Engineer: How does a nanobody grip a surface where charged helix side chains lie beside greasy patches and a strand's backbone? The target is Ycf54 from the PX clade.

Target sequence: MIIKKSKLSNDEKFVAKYYFVAASNKFLLLSEPLEEILRERVQHYKRIKKPIDFWLLRSPAFLQSEQMKEFKDSLANDCCAIVSTQQSFIVWLKLRLNHVAKGEFFAPTLDIPKPLSFDAKS

Starting nanobody: QVQLQESGGGLVQAGGSLRLSCAASGSVDELFLADWDRQAPGKQRELVATISLGGRTNYADSVKGRFTISRDNAKNTVYLQMNSLKPEDTAVYYCNALVLLLGVKLEFYWGQGTQVTVSS

In silico complex, binder last:
């Protein structure tokens, strides 16, 4: 876990490094075994009382950031992401899943003020 | 607060049918992978059927061809259609699901169960 303290907007916040895999909803959710992987990990964290450090974003706002500009150009329009502060989990996911892209970002920053924000679906 | 609630259980004669429902309440954004499990008295809980968000299903061998799992994503509800019921299907049936909350949070819930009793 890497935490870097920085001053961000009106509040001091700790900056962390986030890792992710991203793909279209069709490839990630409908044709891959991701749901069982996530279920097992949620159940495991619950058993060992570990705070959740992974999340599913159905329209991740961080992909619209300047940090992600070149990354986004290689992705489909309707993307979701699995985000975690644990690099090993994301590396493992990349090896297990087809048609996913792997990346990383730092947040909170002015460019990505809320690492887990998403666009609401209409 | 999210709850999974099973319904549709009851007493039925062998050869009959029942349809179980599992509805998610509260502010659930999405129901993902969901299962029906069952537990007969004195026995271990066993998987009956599973359904993914996209509709991929799997069944225990003991129920293949007789039971059908399905889902209605608009209602955050999962169903188990049970046909050609046998006395050995007698059990408490539990649903469970991986859910998405608050747009990002993954949680896992069990329902409280519904009794199915099949008389000979």
């Amino acid at each position: 876990m890497i935490i870097k303290k920085s001053k961000l907007s009106n509040d001091e916040k700790f900056v962390a490094k986030y890792y992710f895999v991203a793909a279209s909803n069709k490839f990630l959710l409908l044709s891959e075994p991701l749901e069982e992987i996530l279920r097992e990990r949620v159940q495991h964290y619950k058993r060992i009382k570990k705070p959740i450090d992974f999340w599913l974003l159905r329209s991740p706002a961080f992909l619209q950031s300047e940090q992600m500009k070149e990354f986004k150009d290689s992705l489909a329009n309707d993307c979701c992401a699995i985000v975690s502060t644990q690099q090993s989990f994301i590396v493992w996911l990349k090896l297990r899943l087809n048609h996913v892209a792997k990346g990383e970002f730092f947040a909170p920053t002015l460019d990505i003020p809320k690492p887990l924000s998403f666009d609401a679906k209409s | 607060q999210v709850q999974l609630q099973e319904s549709g259980g009851g007493l039925v004669q062998a050869g009959g049918s029942l349809r179980l429902s599992c509805a998610a309440s509260g502010s659930v954004d999405e129901l993902f992978l969901a299962d029906w499990d069952r537990q007969a008295p004195g026995k271990q809980r066993e998987l009956v059927a599973t359904i993914s968000l996209g509709g991929r299903t799997n069944y225990a061998d003991s129920v293949k061809g007789r039971f059908t799992i399905s889902r209605d994503n608009a209602k955050n509800t999962v169903y188990l259609q049970m046909n050609s019921l046998k006395p050995e299907d007698t059990a408490v049936y539990y649903c469970n699901a991986l859910v998405l909350l608050l747009g990002v949070k993954l949680e896992f819930y069990w329902g409280q169960g519904t009794q199915v009793t099949v008389s000979s």

Analyst: It has to cover the nonpolar parts without burying charges unpaired. All structures and outcomes here are computed, with no experiment behind them. Numbering is sequential along each chain, not by antibody convention. Substitutions are in the binder, and each mutant is compared with the reference, the best design so far.

Engineer: In CDR3, Gly103 grazes target Leu56 and Phe118, while Phe108 rests on target Arg39 and Gln43. Is Gly103→Phe with Phe108→Tyr expected to increase affinity?

Analyst: No, a large decrease is expected, with no dependable binding pose. A ring at 103 may crowd the loop, though the new hydroxyl at 108 could also matter.

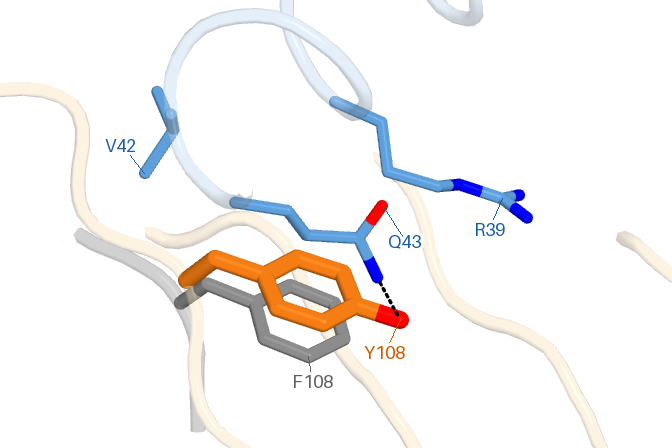
Phe108→Tyr near target Arg39, Val42 and Gln43, with the old side chain gray, the new orange and the target blue. In every panel, a dashed line is a polar contact in that particular model; the text follows the consensus of the predictions, so the two can differ.

Engineer: CDR2's Ser52 skims target Glu35, and CDR3's Leu98 lies against target Glu35, Leu38, Arg39 and Val42. Do Ser52→Arg, Leu98→Lys and Phe108→Thr strengthen the hold?

Analyst: No, predicted binding gets much weaker, and the pose becomes uncertain. Lysine would bring positive charge onto a greasy patch beside target Arg39, one plausible cause among several.

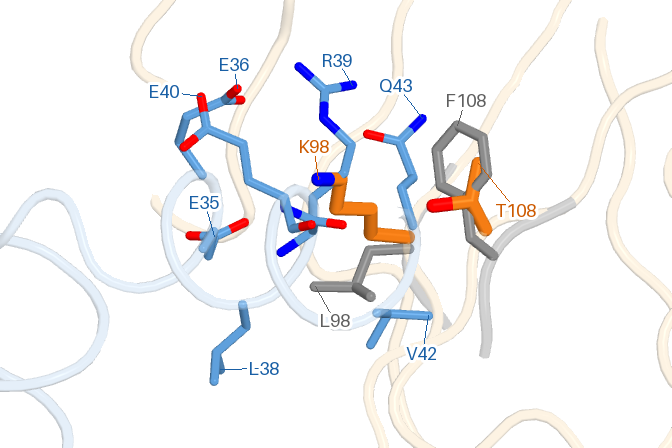
Leu98→Lys and Phe108→Thr, overlaid on the reference pose, near target Leu38, Arg39, Val42 and Gln43.

Engineer: In CDR3, Leu100 sits on target Leu56, and Glu107 just reaches target Val42. Tell me if Leu100→Tyr with Glu107→Tyr compromises binding.

Analyst: Yes, severely, as modelled. No reliable complex emerges, perhaps because the rings are too bulky or the acid is missed.

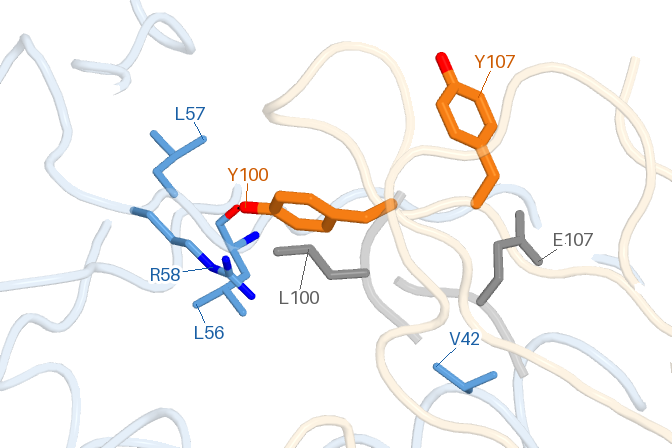
Leu100→Tyr and Glu107→Tyr near target Val42, Leu56 and Arg58.

Engineer: Leu98 covers the target's helix, while CDR3's Leu102 brushes target Phe118. Leu98→Val with Leu102→Phe: keep or toss?

Analyst: Toss; predicted binding worsens sharply, without a settled pose. Valine, shorter and branched near the backbone, may fit the helix poorly, but Phe102 is confounded with it.

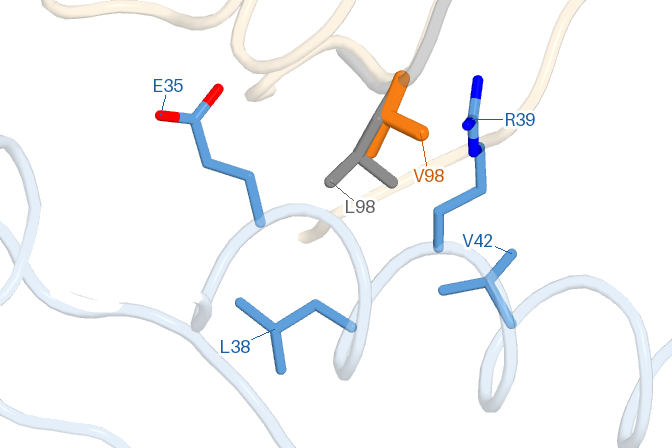
Leu98→Val, overlaid on the reference pose, near target Glu35, Leu38, Arg39 and Val42.

Engineer: CDR2's Leu53 touches target Leu29 and makes a backbone hydrogen bond to target Glu35. Does Leu53→Arg with Phe108→Trp outperform the reference?

Analyst: It is predicted to underperform badly, and its placement is unresolved. Arginine may suit the nonpolar contact poorly, or tryptophan may be too broad for the helix surface.

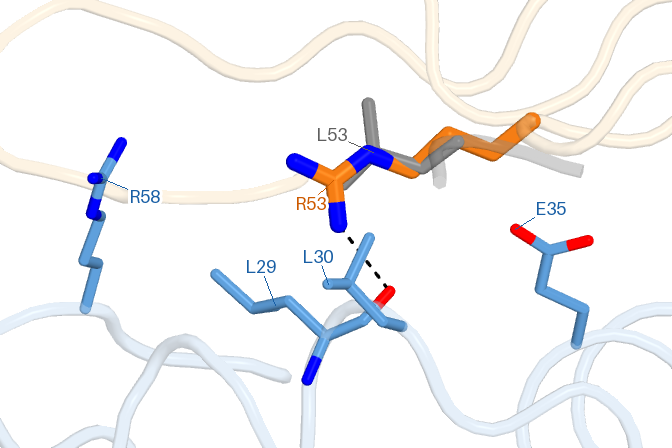
Leu53→Arg near target Leu29, Leu30 and Glu35.

Engineer: CDR1's Asp35 forms a salt bridge with target Arg39, and CDR2's Gly54 grazes target Leu30 and Glu35. Should Asp35→Leu with Gly54→Thr raise affinity?

Analyst: No, a steep drop is expected, with no trustworthy pose. Leucine cannot pair with the arginine's charge, and threonine may also strain the CDR2 turn.

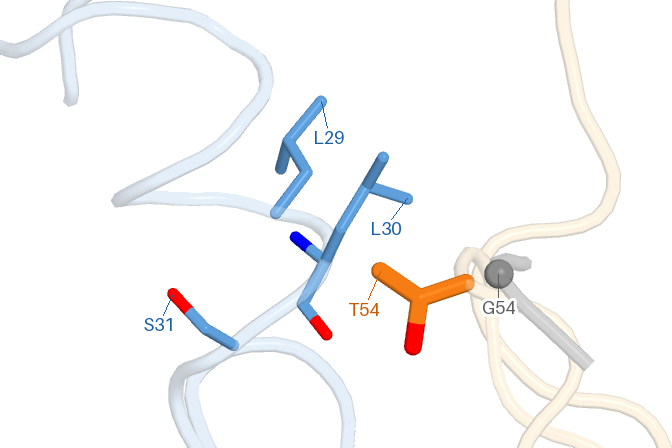
Gly54→Thr, overlaid on the reference pose, near target Leu29, Leu30 and Ser31.

Engineer: CDR1's Phe32 leans on target Glu35 and Leu56. Does Phe32→Asn, together with Gly103→Ile beside target Phe118, tighten the grip?

Analyst: No, the modelled grip is far weaker and the pose indeterminate. Asparagine gives up nonpolar cover, while a large hydrophobe at 103 may again fit poorly.

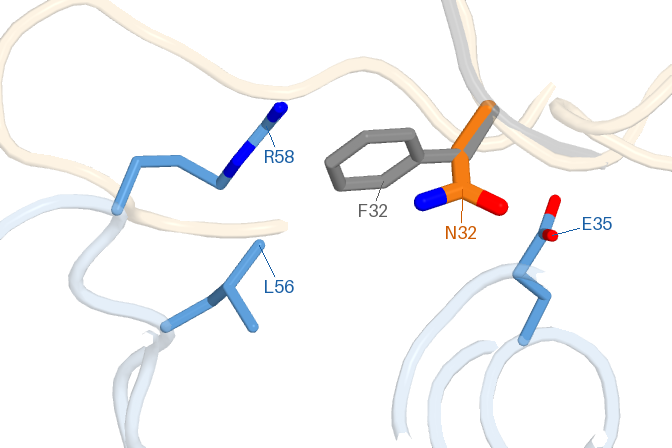
Phe32→Asn, overlaid on the reference pose, near target Glu35, Leu56 and Arg58.

Engineer: CDR1's Leu33 contacts target Glu35, Glu36 and Arg39, with a backbone hydrogen bond to that Glu35. Tell me if Leu33→Ile with Gly103→Asn compromises binding.

Analyst: It doesn't; it strengthens predicted binding, and this becomes the reference. Ile33 keeps the same contacts. Asn103 takes over from binder Val104 against target Phe118, and binder Arg56 gains a hydrogen bond to target Leu30's backbone. A compact polar residue may suit 103, though the credit cannot be divided.

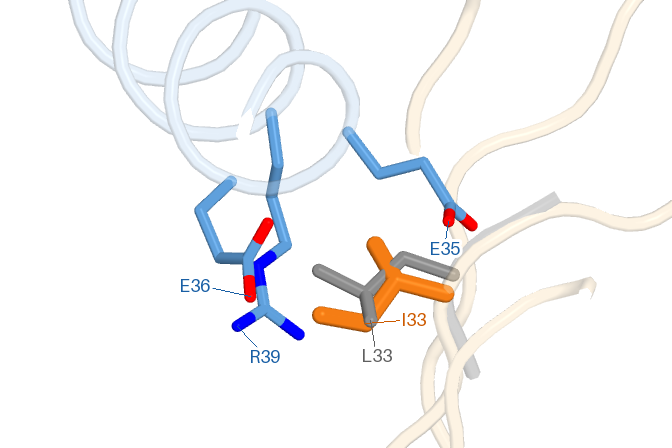
Leu33→Ile near target Glu35, Glu36 and Arg39.

Engineer: Leu98 now meets target Leu38, Arg39 and Val42. CDR3's Val104 touches target Trp55 and Leu57 and pairs backbones with target Leu56. Leu98→Ile with Val104→Met: keep or toss?

Analyst: Toss; computed binding falls heavily, leaving no credible pose. Both stay hydrophobic, so shape is the likely issue: altered branching at 98, or extra length beside the backbone pairing.

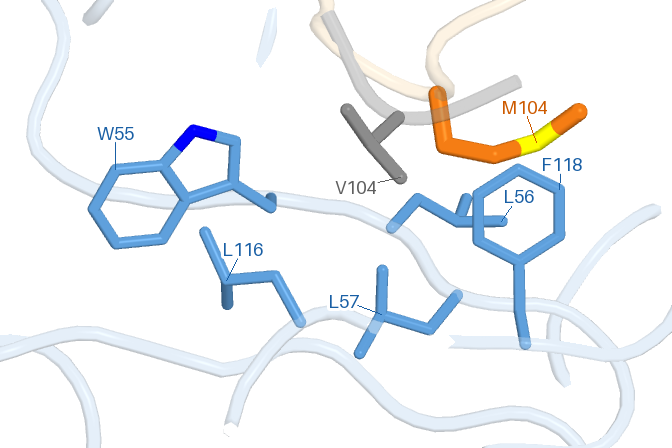
Val104→Met near target Trp55, Leu56, Leu57 and Phe118.

Engineer: Leu100 still rests on target Leu56. Phe108 contacts target Arg39 and Gln43, with a backbone hydrogen bond to target Lys46. Is it fair to say Leu100→Met with Phe108→Leu beats the reference?

Analyst: No, predicted performance is on par, so the reference stays. Both replacements preserve those contacts, although binder Leu106 slips off target Phe54. Evidently 108 need not be aromatic.

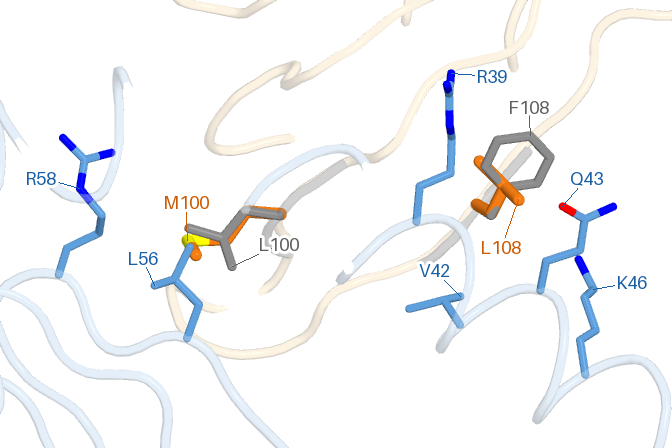
Leu100→Met and Phe108→Leu near target Arg39, Gln43, Lys46 and Leu56.

Engineer: Phe32 covers target Glu35 and Leu56, Ser52 skims that Glu35, and Leu53 now touches target Leu30. Are Phe32→Arg, Ser52→Gly and Leu53→Phe expected to increase affinity?

Analyst: No, a decrease is expected. Arg32 trades its packing for a hydrogen bond to target Leu29's backbone, and Gly52 remains marginal. Phe53 keeps the backbone bond to target Glu35, but both it and binder Arg56 lose their hold on target Leu30. The lost nonpolar contact probably outweighs the new bond.

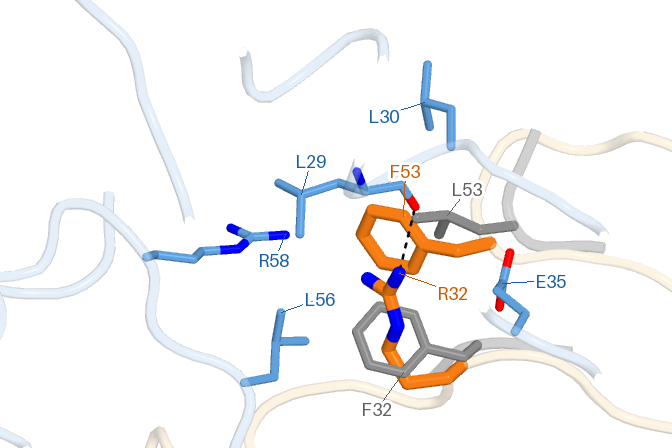
Phe32→Arg and Leu53→Phe near target Leu29, Leu30, Glu35 and Leu56.

Engineer: CDR3's Leu106 nestles among target Leu38, Phe54 and Leu56, while Glu107 only brushes target Val42 and Lys46. Does Leu106→Thr with Glu107→Gln strengthen binding?

Analyst: No, predicted binding is much weaker, with no firm pose. Threonine may bring an unwelcome hydroxyl into that greasy patch, and glutamine removes a charge near the lysine.

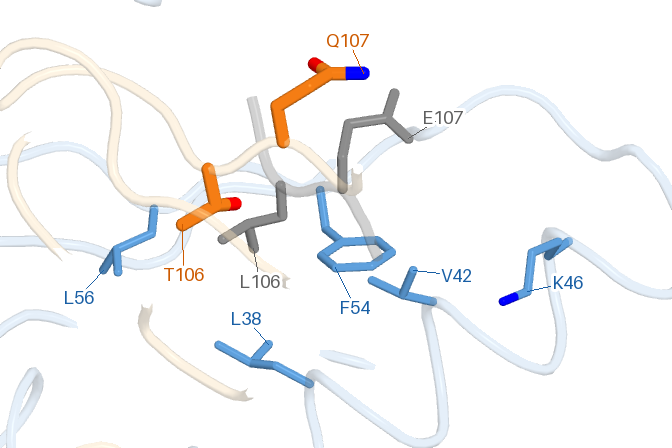
Leu106→Thr and Glu107→Gln near target Leu38, Lys46, Phe54 and Leu56.

Engineer: With Phe32 still on target Glu35 and Leu56, and Glu107 loosely near target Lys46, tell me if Phe32→Leu with Glu107→Asp compromises binding.

Analyst: It doesn't; modelled binding strengthens, and both carry forward. Leu32 keeps only the contact with target Glu35, but Asp107 forms a salt bridge with target Lys46. Binder Arg56 swaps its bond to target Leu30 for a salt bridge with target Glu36. The shorter acid probably positions its charge better, though it never appears as a lone substitution.

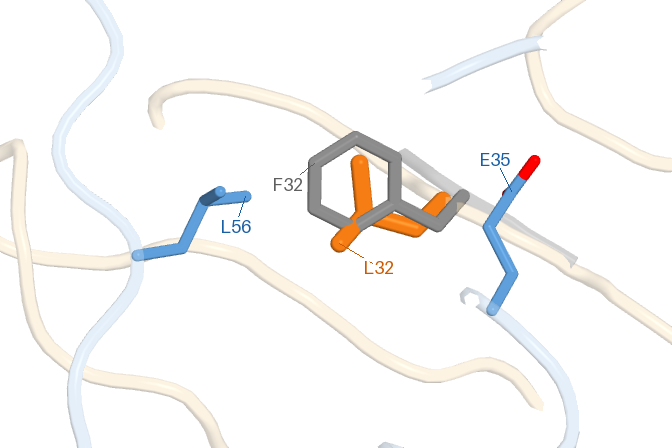
Phe32→Leu near target Glu35 and Leu56.

Engineer: Ile33 spans target Glu35, Glu36 and Arg39, and Asn103 lies on target Phe118. Ile33→Phe with Asn103→Gly: keep or toss?

Analyst: Toss; predicted binding worsens greatly. Phe33 packs only against target Glu35 and loses the backbone bond, while binder Arg56 loses its salt bridge. Gly103 makes only glancing contact. Binder Leu32 and Val104 reach target Leu56 and Phe118 respectively, without compensating. Since the starting design accommodates Gly103, the ring at 33 is the likelier cause.

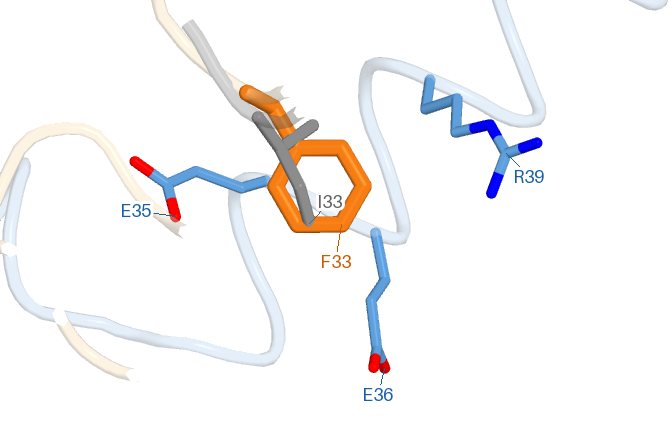
Ile33→Phe near target Glu35, Glu36 and Arg39.

Engineer: CDR1's Asp29 has no lasting target contact. Val104 touches target Trp55 and Leu57, and Leu106 touches target Leu38, Phe54 and Leu56. Does the mutant with Asp29→Leu, Val104→Gly and Leu106→Pro outperform the reference?

Analyst: Yes, it is predicted to, and it becomes the reference. Binder Leu29 reaches target Phe118 and Ala120, Gly104 retains the backbone pairing with target Leu56, and Pro106 sits on target Val42 and Phe54. Binder Lys105 now packs against target Ile52 and bonds to its backbone, while binder Leu53 regains target Leu29. In exchange, binder Ile33 and Arg56 release target Glu36, and Asn103 leaves target Phe118. New hydrophobic cover and a reshaped CDR3 may both contribute.

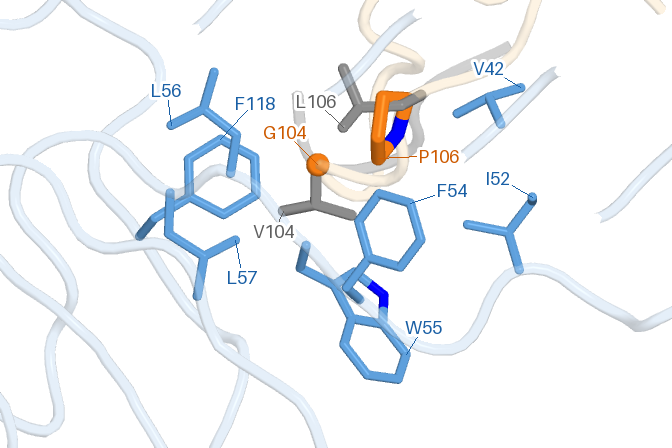
Val104→Gly and Leu106→Pro near target Val42, Ile52, Phe54 and Leu56.

Engineer: Leu98 remains on target Leu38, Arg39 and Val42, and Leu102 grazes target Phe118. Is Leu98→Trp with Leu102→Ile expected to raise affinity?

Analyst: No, a large decrease is expected. Both keep their partners, but binder Ile33 and Leu53 lose their backbone bonds to target Glu35, and Pro106 leaves target Val42. The bulky indole probably wedges the surfaces apart.

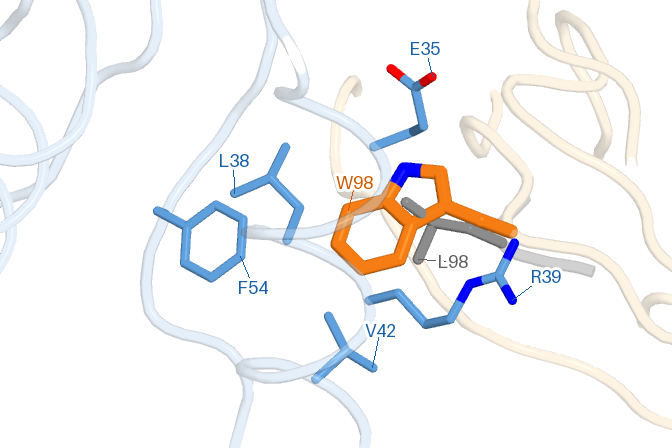
Leu98→Trp near target Glu35, Leu38, Arg39 and Val42.

Engineer: Ser52 skims target Glu32 and Glu35, Leu98 covers the helix, and Asp107 pairs with target Lys46. Do Ser52→Tyr, Leu98→Trp and Asp107→Asn strengthen the hold?

Analyst: No, the computed hold is far weaker, with no convincing pose. Asparagine cannot keep the salt bridge, and either ring may crowd the helix.

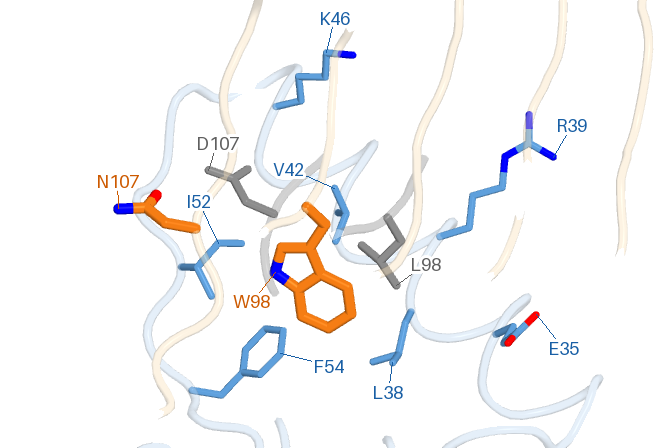
Leu98→Trp and Asp107→Asn near target Leu38, Arg39, Val42 and Lys46.

Engineer: CDR3's Lys105 lies on target Ile52 and Trp55 and bonds to that isoleucine's backbone. Phe108 rests on target Arg39 and Gln43. Tell me if Lys105→Ala with Phe108→Lys compromises binding.

Analyst: No, predicted binding is intact but no better, so the reference stands. Ala105 keeps only faint contacts. Lys108 preserves the packing and adds a hydrogen bond to target Gln43, while binder Ile33 regains target Glu36. Gains may offset losses.

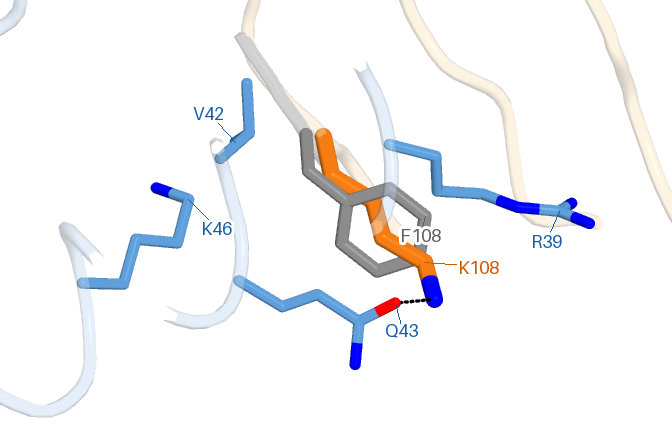
Phe108→Lys near target Arg39, Val42, Gln43 and Lys46.

Engineer: Which design is best overall?

Analyst: The one carrying Asp29→Leu, Phe32→Leu, Leu33→Ile, Gly103→Asn, Val104→Gly, Leu106→Pro and Glu107→Asp. Its interface is modelled with confidence, and its predicted binding is far better than the starting nanobody's.

Its sequence: QVQLQESGGGLVQAGGSLRLSCAASGSVLELLIADWDRQAPGKQRELVATISLGGRTNYADSVKGRFTISRDNAKNTVYLQMNSLKPEDTAVYYCNALVLLLNGKPDFYWGQGTQVTVSS

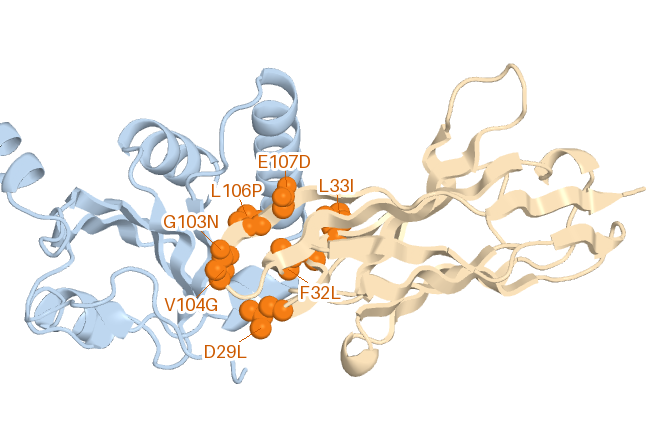
The final complex, with the target pale blue, the binder pale orange and the changed side chains as orange spheres.

Engineer: What does this target want from a binder?

Analyst: The predictions favor acids facing its basic residues: binder Glu30, Asp35 and Asp107 pair with target Arg58, Arg39 and Lys46 respectively. They favor medium aliphatic side chains at binder 29, 33, 53 and 100, and especially leucine at 98, on target Leu38, Arg39 and Val42. Backbone hydrogen bonds tie binder 33 and 53 to target Glu35, and 104 to target Leu56, where glycine suffices alongside Pro106. Binder 108 is more permissive, accepting phenylalanine, leucine or lysine.

The predictions argue against rings at binder 33 or 98, large hydrophobes at 103, and removing the acids at 35 or 107. Every mutant combines substitutions, so these preferences remain inferences.